Interviewer: The target is ribosome hibernation promoting factor from a Verrucomicrobiales bacterium: MKLVLSTHKVTLSSALKSHVRHCIEKLDHQETHALKAFVNLERDHTGGSDRKYACTMKIALPGQNVVARDSESDLYAAIDLVTKKIQSQLRKRHNKFKAKNHKQAATAKRALRTMAA

The starting binder is a nanobody, numbered sequentially along its chain: QVQLVESGGGLVQAGGSLRLSCAASGNINDISIMGWYRQTPGSQRELVATIFGIGYGGAGNTNYVDSVKGRFTISGDNAKNTVYLQMSSLKPEDTAVYYCNLRQFDVETPERYDYWGQGTQVTVSS

Predicted complex (target, then binder):
């Protein structure tokens, strides 16, 4: 999965880059059809000290993209929260796909029984 | 380019209510953040409220400055690319020019863009 990482008022250290890449690798293993990841990291004091850092993440997928944003007092915590939100959305998307496939298989099974009769 | 058009400002008595609207047009993507800021003469613009993810349930990722929590509600209408600020229990301290903001990230380059409306005056009389 290709990563575009941007920052605003945040120093992009090698440790920070590695943490973001690790989070993206987890998402890549969870969703093999992901094309691109966009991550923005911001420092913004206007929301108070408990929301000092914000992470915005987009995962480009065939069809509808998955997006999330959150803020925390700690930048790594903001990244982790947004990653969890993306993982939850990917699980919901996968479960919806599984339910559709089960429904389609049940319909095909009924059709085959009708034809055999 | 993005254009923002605010409406709904005016004069209202303390304890009253007012609803601001901001219609966005132009090239808007799915990772945009919309919000309201306000400014009094001689001060910097301050955040009032933001909303992220209007097309993904609309209400899930709102943020408010503490002084307006419980009194103001930000909401969105994705079909109209419009956000609203419902202001209730208004106080003279809420008197300011209210600006709509759209913050948009470019997914191909590490660029961030901020777009602003022209502002709408809200005046709360005692």
């Amino acid at each position: 999965m290709k990563l575009v990482l941007s920052t605003h008022k945040v120093t992009l250290s090698s440790a920070l880059k590695s943490h973001v890449r690790h989070c993206i690798e987890k998402l890549d293993h969870q969703e093999t059809h992901a094309l691109k990841a966009f991550v923005n990291l911001e420092r913004d004091h206007t929301g108070g000290s408990d929301r000092k850092y914000a992470c915005t993440m987009k995962i480009a997928l065939p069809g509808q993209n998955v997006v999330a944003r959150d803020s925390e007092s700690d930048l790594y915590a903001a990244i982790d929260l947004v990653t969890k939100k993306i993982q939850s959305q990917l699980r919901k998307r996968h479960n919806k796909f599984k339910a559709k496939n089960h429904k389609q298989a049940a319909t095909a099974k009924r059709a085959l029984r009708t034809m055999a009769a | 380019q993005v254009q923002l058009v605010e409406s709904g400002g005016g004069l209202v008595q303390a304890g009253g209510s007012l609803r601001l609207s901001c219609a966005a047009s132009g090239n808007i993507n799915d990772i945009s953040i919309m919000g309201w800021y306000r400014q009094t003469p001689g001060s910097q613009r301050e955040l009032v409220a933001t909303i992220f993810g209007i097309g993904y349930g609309g209400a899930g990722n709102t943020n408010y400055v503490d002084s307006v929590k419980g009194r103001f509600t930000i909401s969105g209408d994705n079909a109209k690319n419009t956000v609203y600020l419902q202001m209730s229990s208004l106080k003279p301290e809420d008197t300011a020019v209210y600006y709509c903001n759209l913050r948009q990230f470019d997914v191909e380059t590490p660029e961030r863009y901020d777009y602003w409306g022209q502002g709408t005056q809200v005046t709360v009389s005692s």

Where does it sit?

Designer: Across the target's strands. CDR1 meets target Phe38 and Lys58, CDR2 covers Val67 through Arg69, and CDR3 reaches Ser6, His8 and Glu42. Every structure and binding effect discussed here is computed, not measured.

Interviewer: What does R103E+R112G do?

Designer: It is predicted to be severely damaging. Both binder arginines form salt bridges with target Glu42, and the mutant has no reliable placement. Removing both positive charges and adding an acid probably makes that patch inhospitable.

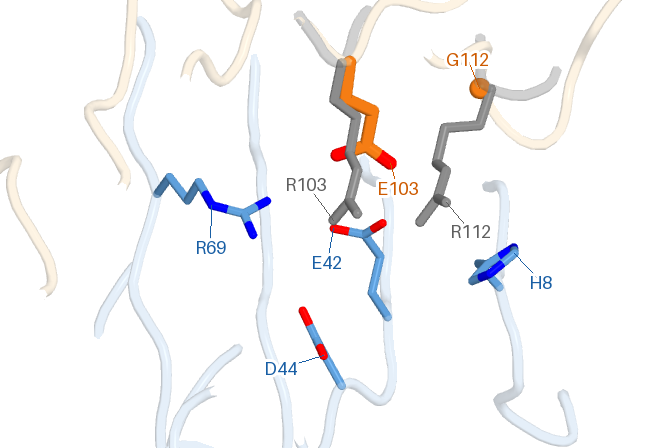
R103E+R112G overlaid on the earlier pose, with old side chains gray, new ones orange, and target His8, Glu42 and Arg69 blue. Each close-up shows one of several predicted models, with close polar atoms joined by dashes; the description keeps to bonds found in a majority of the models.

Interviewer: And F105W+V107E?

Designer: It outperforms the start in silico and becomes the incumbent. Trp105 keeps target Phe38 and Asn40 but leaves Glu42 and Thr56. Where valine only packs against target Lys58, Glu107 adds a salt bridge and touches Phe38. Charge pairing may help, though neither mutation is isolated.

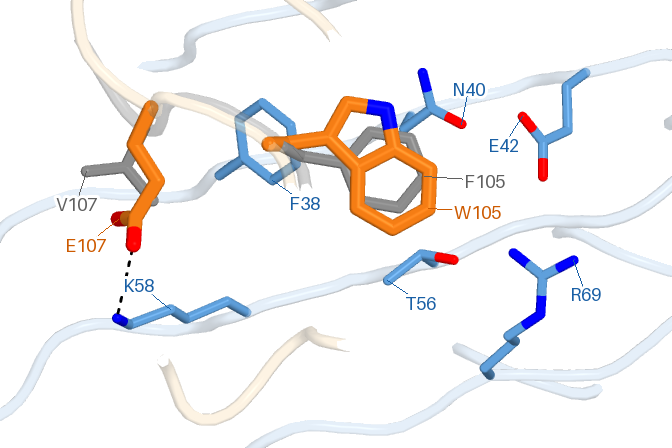
F105W+V107E beside target Phe38, Asn40 and Lys58.

Interviewer: How about I33L+G55N?

Designer: This is predicted to be advantageous and is carried forward. Leucine rests against target Arg69 as isoleucine does, and position 55 has no lasting contact either way. Elsewhere, binder Tyr56 gains a hydrogen bond to target Gln89, and Trp105 reaches target Thr56, so the benefit may be indirect.

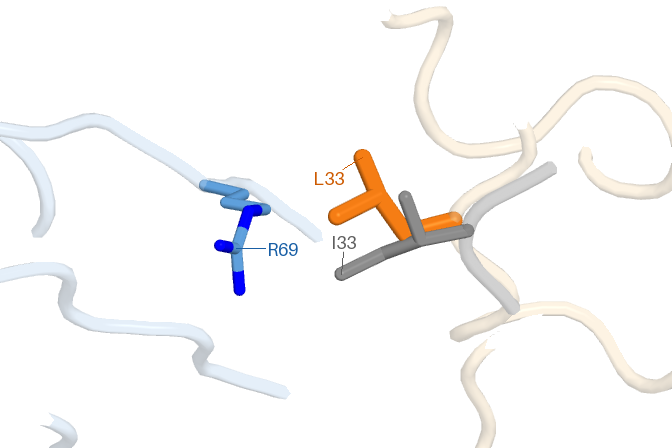
I33L beside target Arg69.

Interviewer: What happens with F52H+R112Y?

Designer: It underperforms in silico. The binder docks differently: position 52 trades the target's Val67 strand for Tyr76, Ala77 and Asp80, while 112 trades His8 and Glu42 for Leu81, Lys84 and Lys85. The original pair may help fix the orientation.

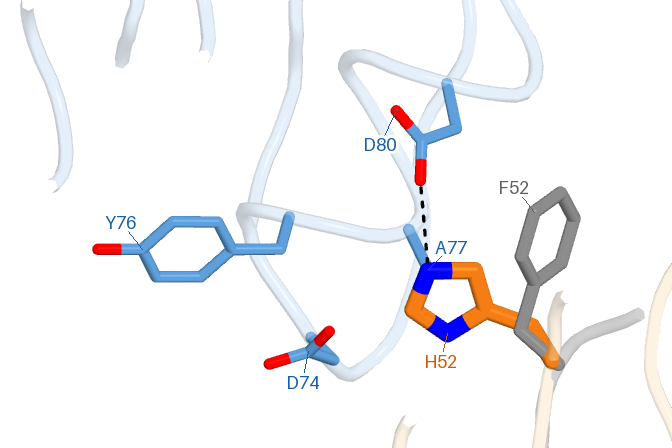
F52H near target Tyr76, Ala77 and Asp80, with the old binder overlaid on the new pose.

Interviewer: And E107I+R112S?

Designer: Heavy damage is predicted. Ile107 packs against target Lys36, Phe38 and Lys58 but cannot pair charges, and Ser112 loses target His8 and Glu42. Packing apparently cannot replace those interactions.

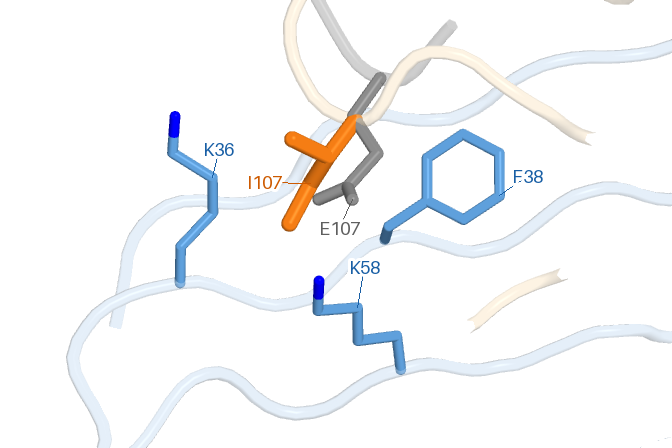
E107I beside target Lys36, Phe38 and Lys58.

Interviewer: What about W105S+R112I?

Designer: It underperforms badly in silico, with no dependable pose. Serine presumably cannot cover target Phe38 as tryptophan does, and isoleucine offers target Glu42 no charge.

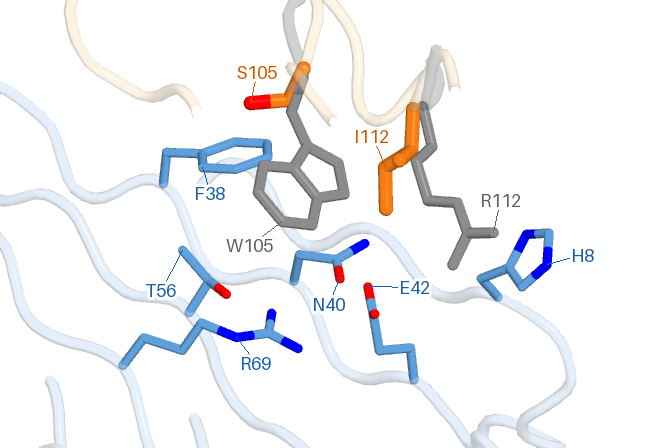
W105S+R112I overlaid on the earlier pose, near target His8, Phe38 and Glu42.

Interviewer: How does F52S+Y56Q fare?

Designer: It is predicted to be very damaging. The incumbent's two rings cover the target around Val67. Smaller polar side chains probably bury too little of it, and no convincing complex emerges.

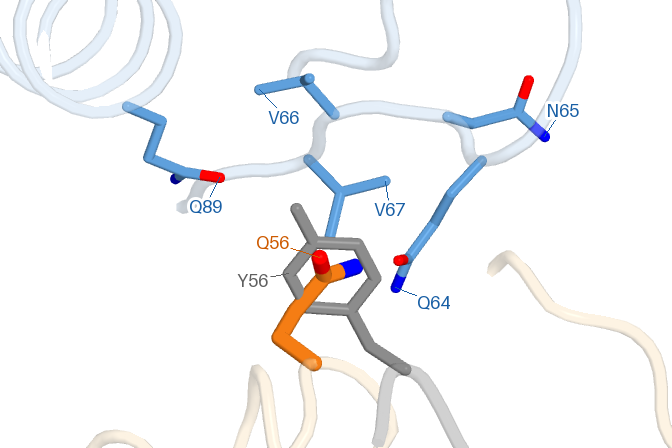
Y56Q overlaid on the earlier pose, near target Gln64, Val67 and Gln89.

Interviewer: And I54Y+E107V?

Designer: That design underperforms in silico. Neither residue at 54 engages the target steadily. Val107 retains target Phe38 but loses Lys58, and binder Tyr56 loses target Val66 and Gln89; either loss could contribute.

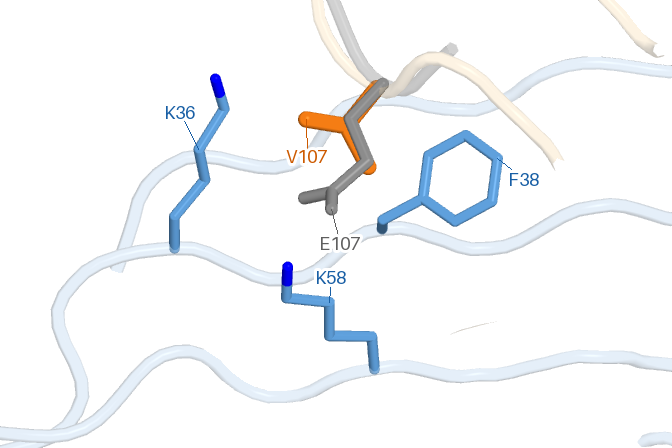
E107V beside target Lys36, Phe38 and Lys58.

Interviewer: What comes of E107Q+P110I?

Designer: It is predicted to be tolerated, leaving the incumbent in place. Gln107 gives up the salt bridge and only grazes target Phe38 and Lys58. Ile110 extends beyond proline's contacts, target Val4 and Ser6, adding packing and a backbone hydrogen bond to Asn40. Gains and losses may cancel.

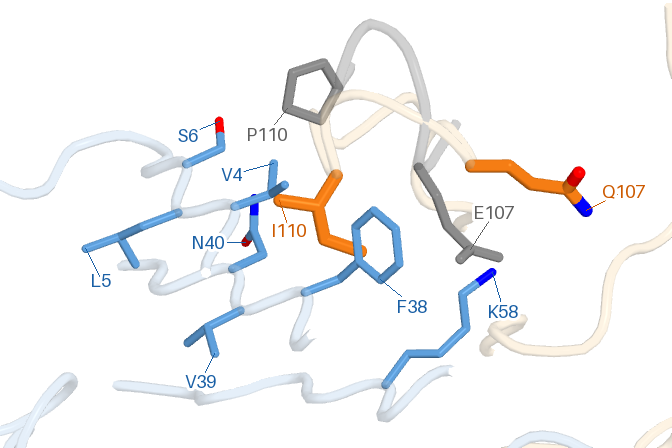
E107Q+P110I near target Ser6, Asn40 and Lys58, with the old binder overlaid on the new pose.

Interviewer: And F52E+Y56I?

Designer: It greatly underperforms in silico and cannot be placed with confidence. Glutamate likely suits the greasy surface of target Val67 poorly, while isoleucine lacks the hydroxyl that tyrosine offers for hydrogen bonding.

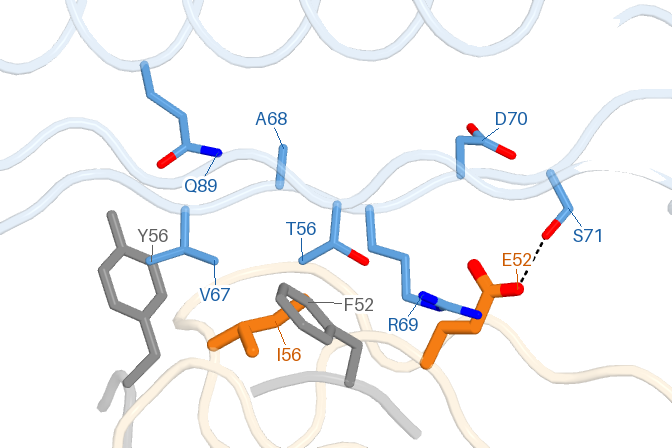
F52E+Y56I with target Val67, Arg69 and Gln89.

Interviewer: What about D30N+Y56F?

Designer: The pair is predicted to be highly damaging. Asp30 pairs with target Lys58 and hydrogen-bonds to Asn65, while Tyr56 lies along target Gln64 through Val67. Neither replacement holds a steady contact, suggesting that similar shape is not enough.

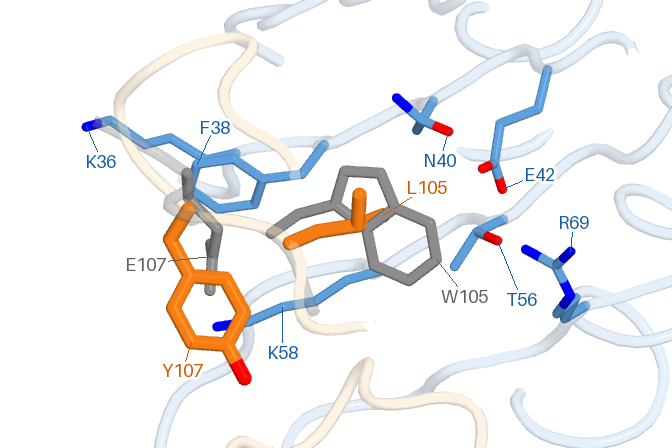
D30N+Y56F, with the old binder overlaid on the new pose and no target residue near enough to draw.

Interviewer: And D30S+P110T?

Designer: It underperforms in silico. Ser30 hydrogen-bonds to target Lys58 but forfeits the salt bridge and Asn65. Thr110 keeps target Ser6 and loses Val4. A neutral hydrogen bond may be an incomplete substitute for charge.

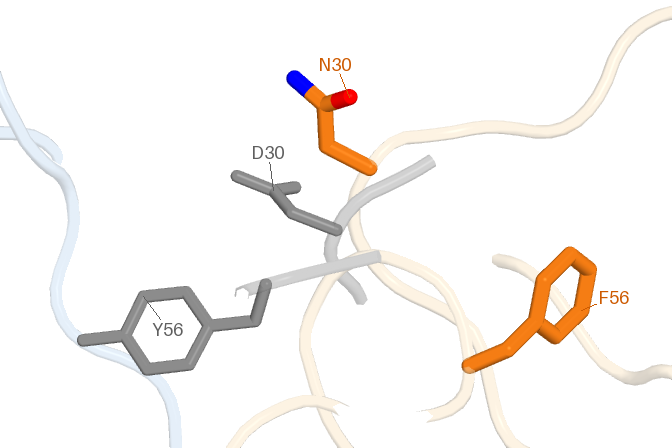

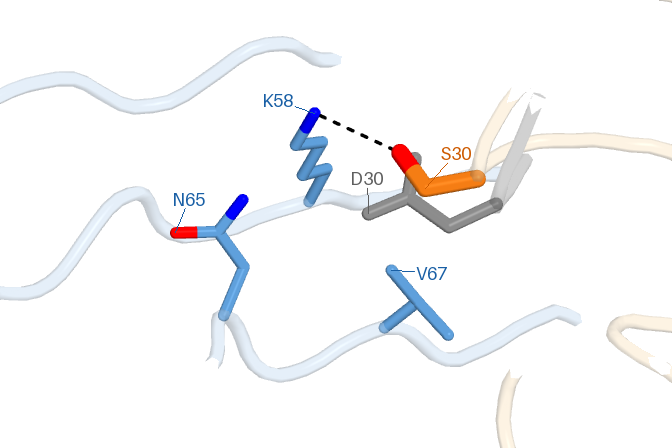

D30S beside target Lys58, Asn65 and Val67.

Interviewer: How does I31V+F52M do?

Designer: It comes out level in silico, so the incumbent stays. Val31 keeps target Phe38 and Lys58 but loses Val67. Met52 keeps target Thr56 and Val67 but loses Ala68 and Arg69. A flexible hydrophobic side chain apparently can stand in for the ring.

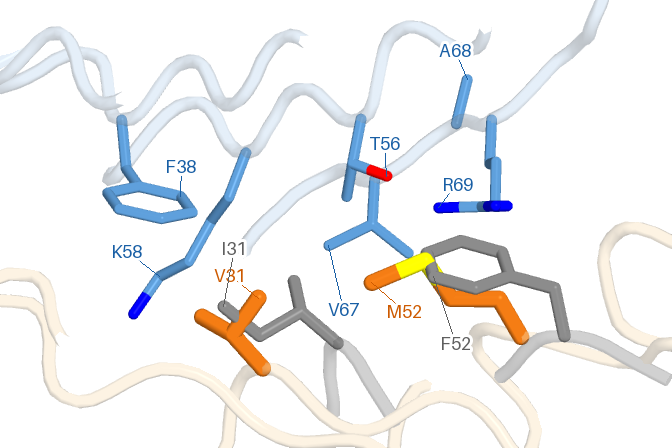
I31V+F52M beside target Phe38, Thr56, Lys58 and Val67.

Interviewer: And Y56A+P110G?

Designer: It outperforms the incumbent in silico and replaces it. Ala56 sheds tyrosine's hydrogen bonds and merely brushes target Gln64 and Val67. Gly110 exchanges proline's packing for a backbone hydrogen bond to target Ser6. Glycine's flexibility and free amide may permit that bond, but the credit cannot be divided.

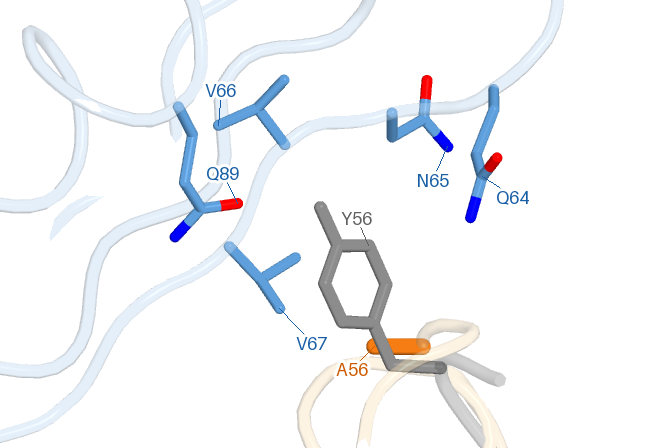
Y56A beside target Gln64, Val67 and Gln89.

Interviewer: What about I31V+L33P?

Designer: It is predicted to be strongly damaging. Val31 swaps target Phe38 and Val67 for Thr56, and Pro33 still touches target Arg69. Hydrogen bonds from CDR3 to target Asn40 and Ser6 disappear. Since I31V is tolerated in another pairing, proline's backbone constraint is the likelier cause.

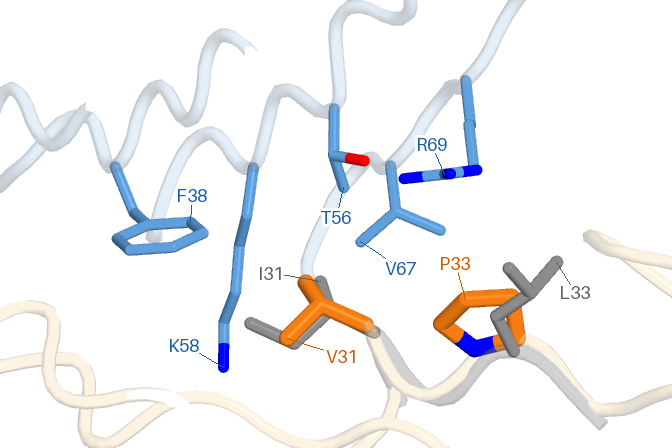
I31V+L33P beside target Phe38, Lys58 and Arg69.

Interviewer: And D30G+R112D?

Designer: It underperforms sharply in silico, without a trustworthy pose. Glycine removes the partner of target Lys58, and aspartate probably repels target Glu42 where arginine attracts it.

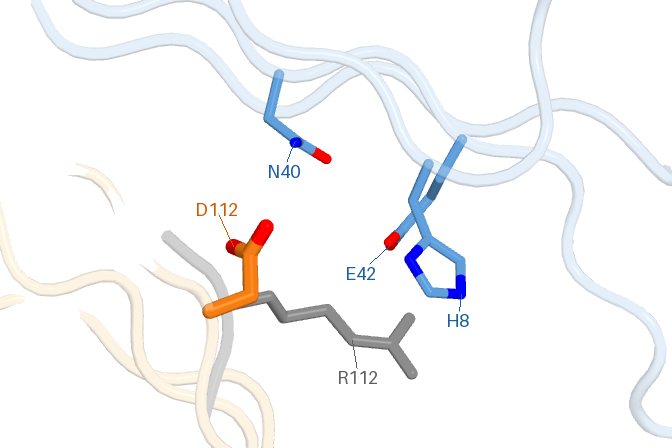
R112D overlaid on the earlier pose, near target His8, Asn40 and Glu42.

Interviewer: What does W105F+E107V do?

Designer: It is predicted to be tolerated, and the incumbent remains. Phe105 covers target Phe38, Asn40, Thr56 and now Glu42, without tryptophan's hydrogen bond. Val107 trades target Lys58 for Phe38. This reverses an earlier advantageous pair, so that benefit seems to depend on context.

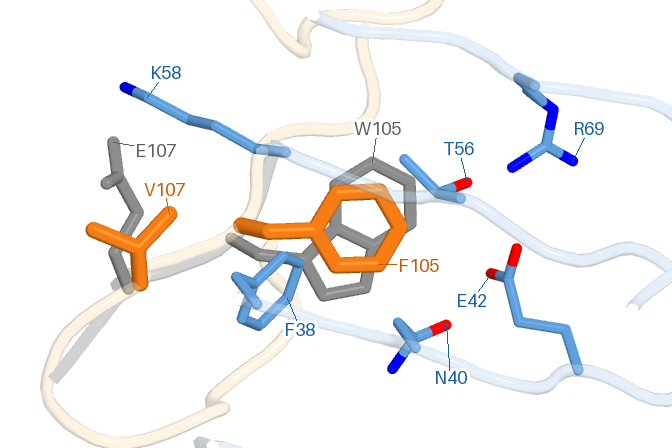
W105F+E107V beside target Phe38, Asn40 and Lys58.

Interviewer: Which design is best overall?

Designer: The one carrying I33L+G55N+Y56A+F105W+V107E+P110G, which far outperforms the start in silico and has a confidently predicted interface: QVQLVESGGGLVQAGGSLRLSCAASGNINDISLMGWYRQTPGSQRELVATIFGINAGGAGNTNYVDSVKGRFTISGDNAKNTVYLQMSSLKPEDTAVYYCNLRQWDEETGERYDYWGQGTQVTVSS

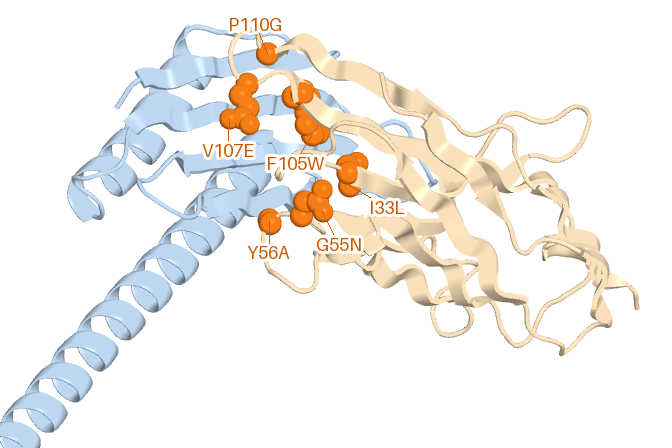
The whole final complex, with the target pale blue, the binder pale orange and mutated side chains as orange spheres.

Interviewer: What does this target want from a binder?

Designer: The predictions favor hydrophobic packing flanked by complementary charges. Keep binder Asp30 against target Lys58, and binder Arg112 against target His8 and Glu42, which binder Arg103 also pairs with. Every design replacing Asp30 or Arg112 underperforms, although each carries a second mutation.

Between those charges, the models favor an aromatic at binder position 105 over target Phe38 and Asn40, phenylalanine or methionine at 52 over target Val67, and aliphatic residues at 31 and 33. Glutamate at 107 suits target Lys58 but is sometimes dispensable. Position 56 can be small, at least with glycine at 110 bonding to target Ser6.

They disfavor acids facing target Glu42, polar residues at binder position 52, serine or leucine at 105, and proline at 33, all inferred from paired mutations.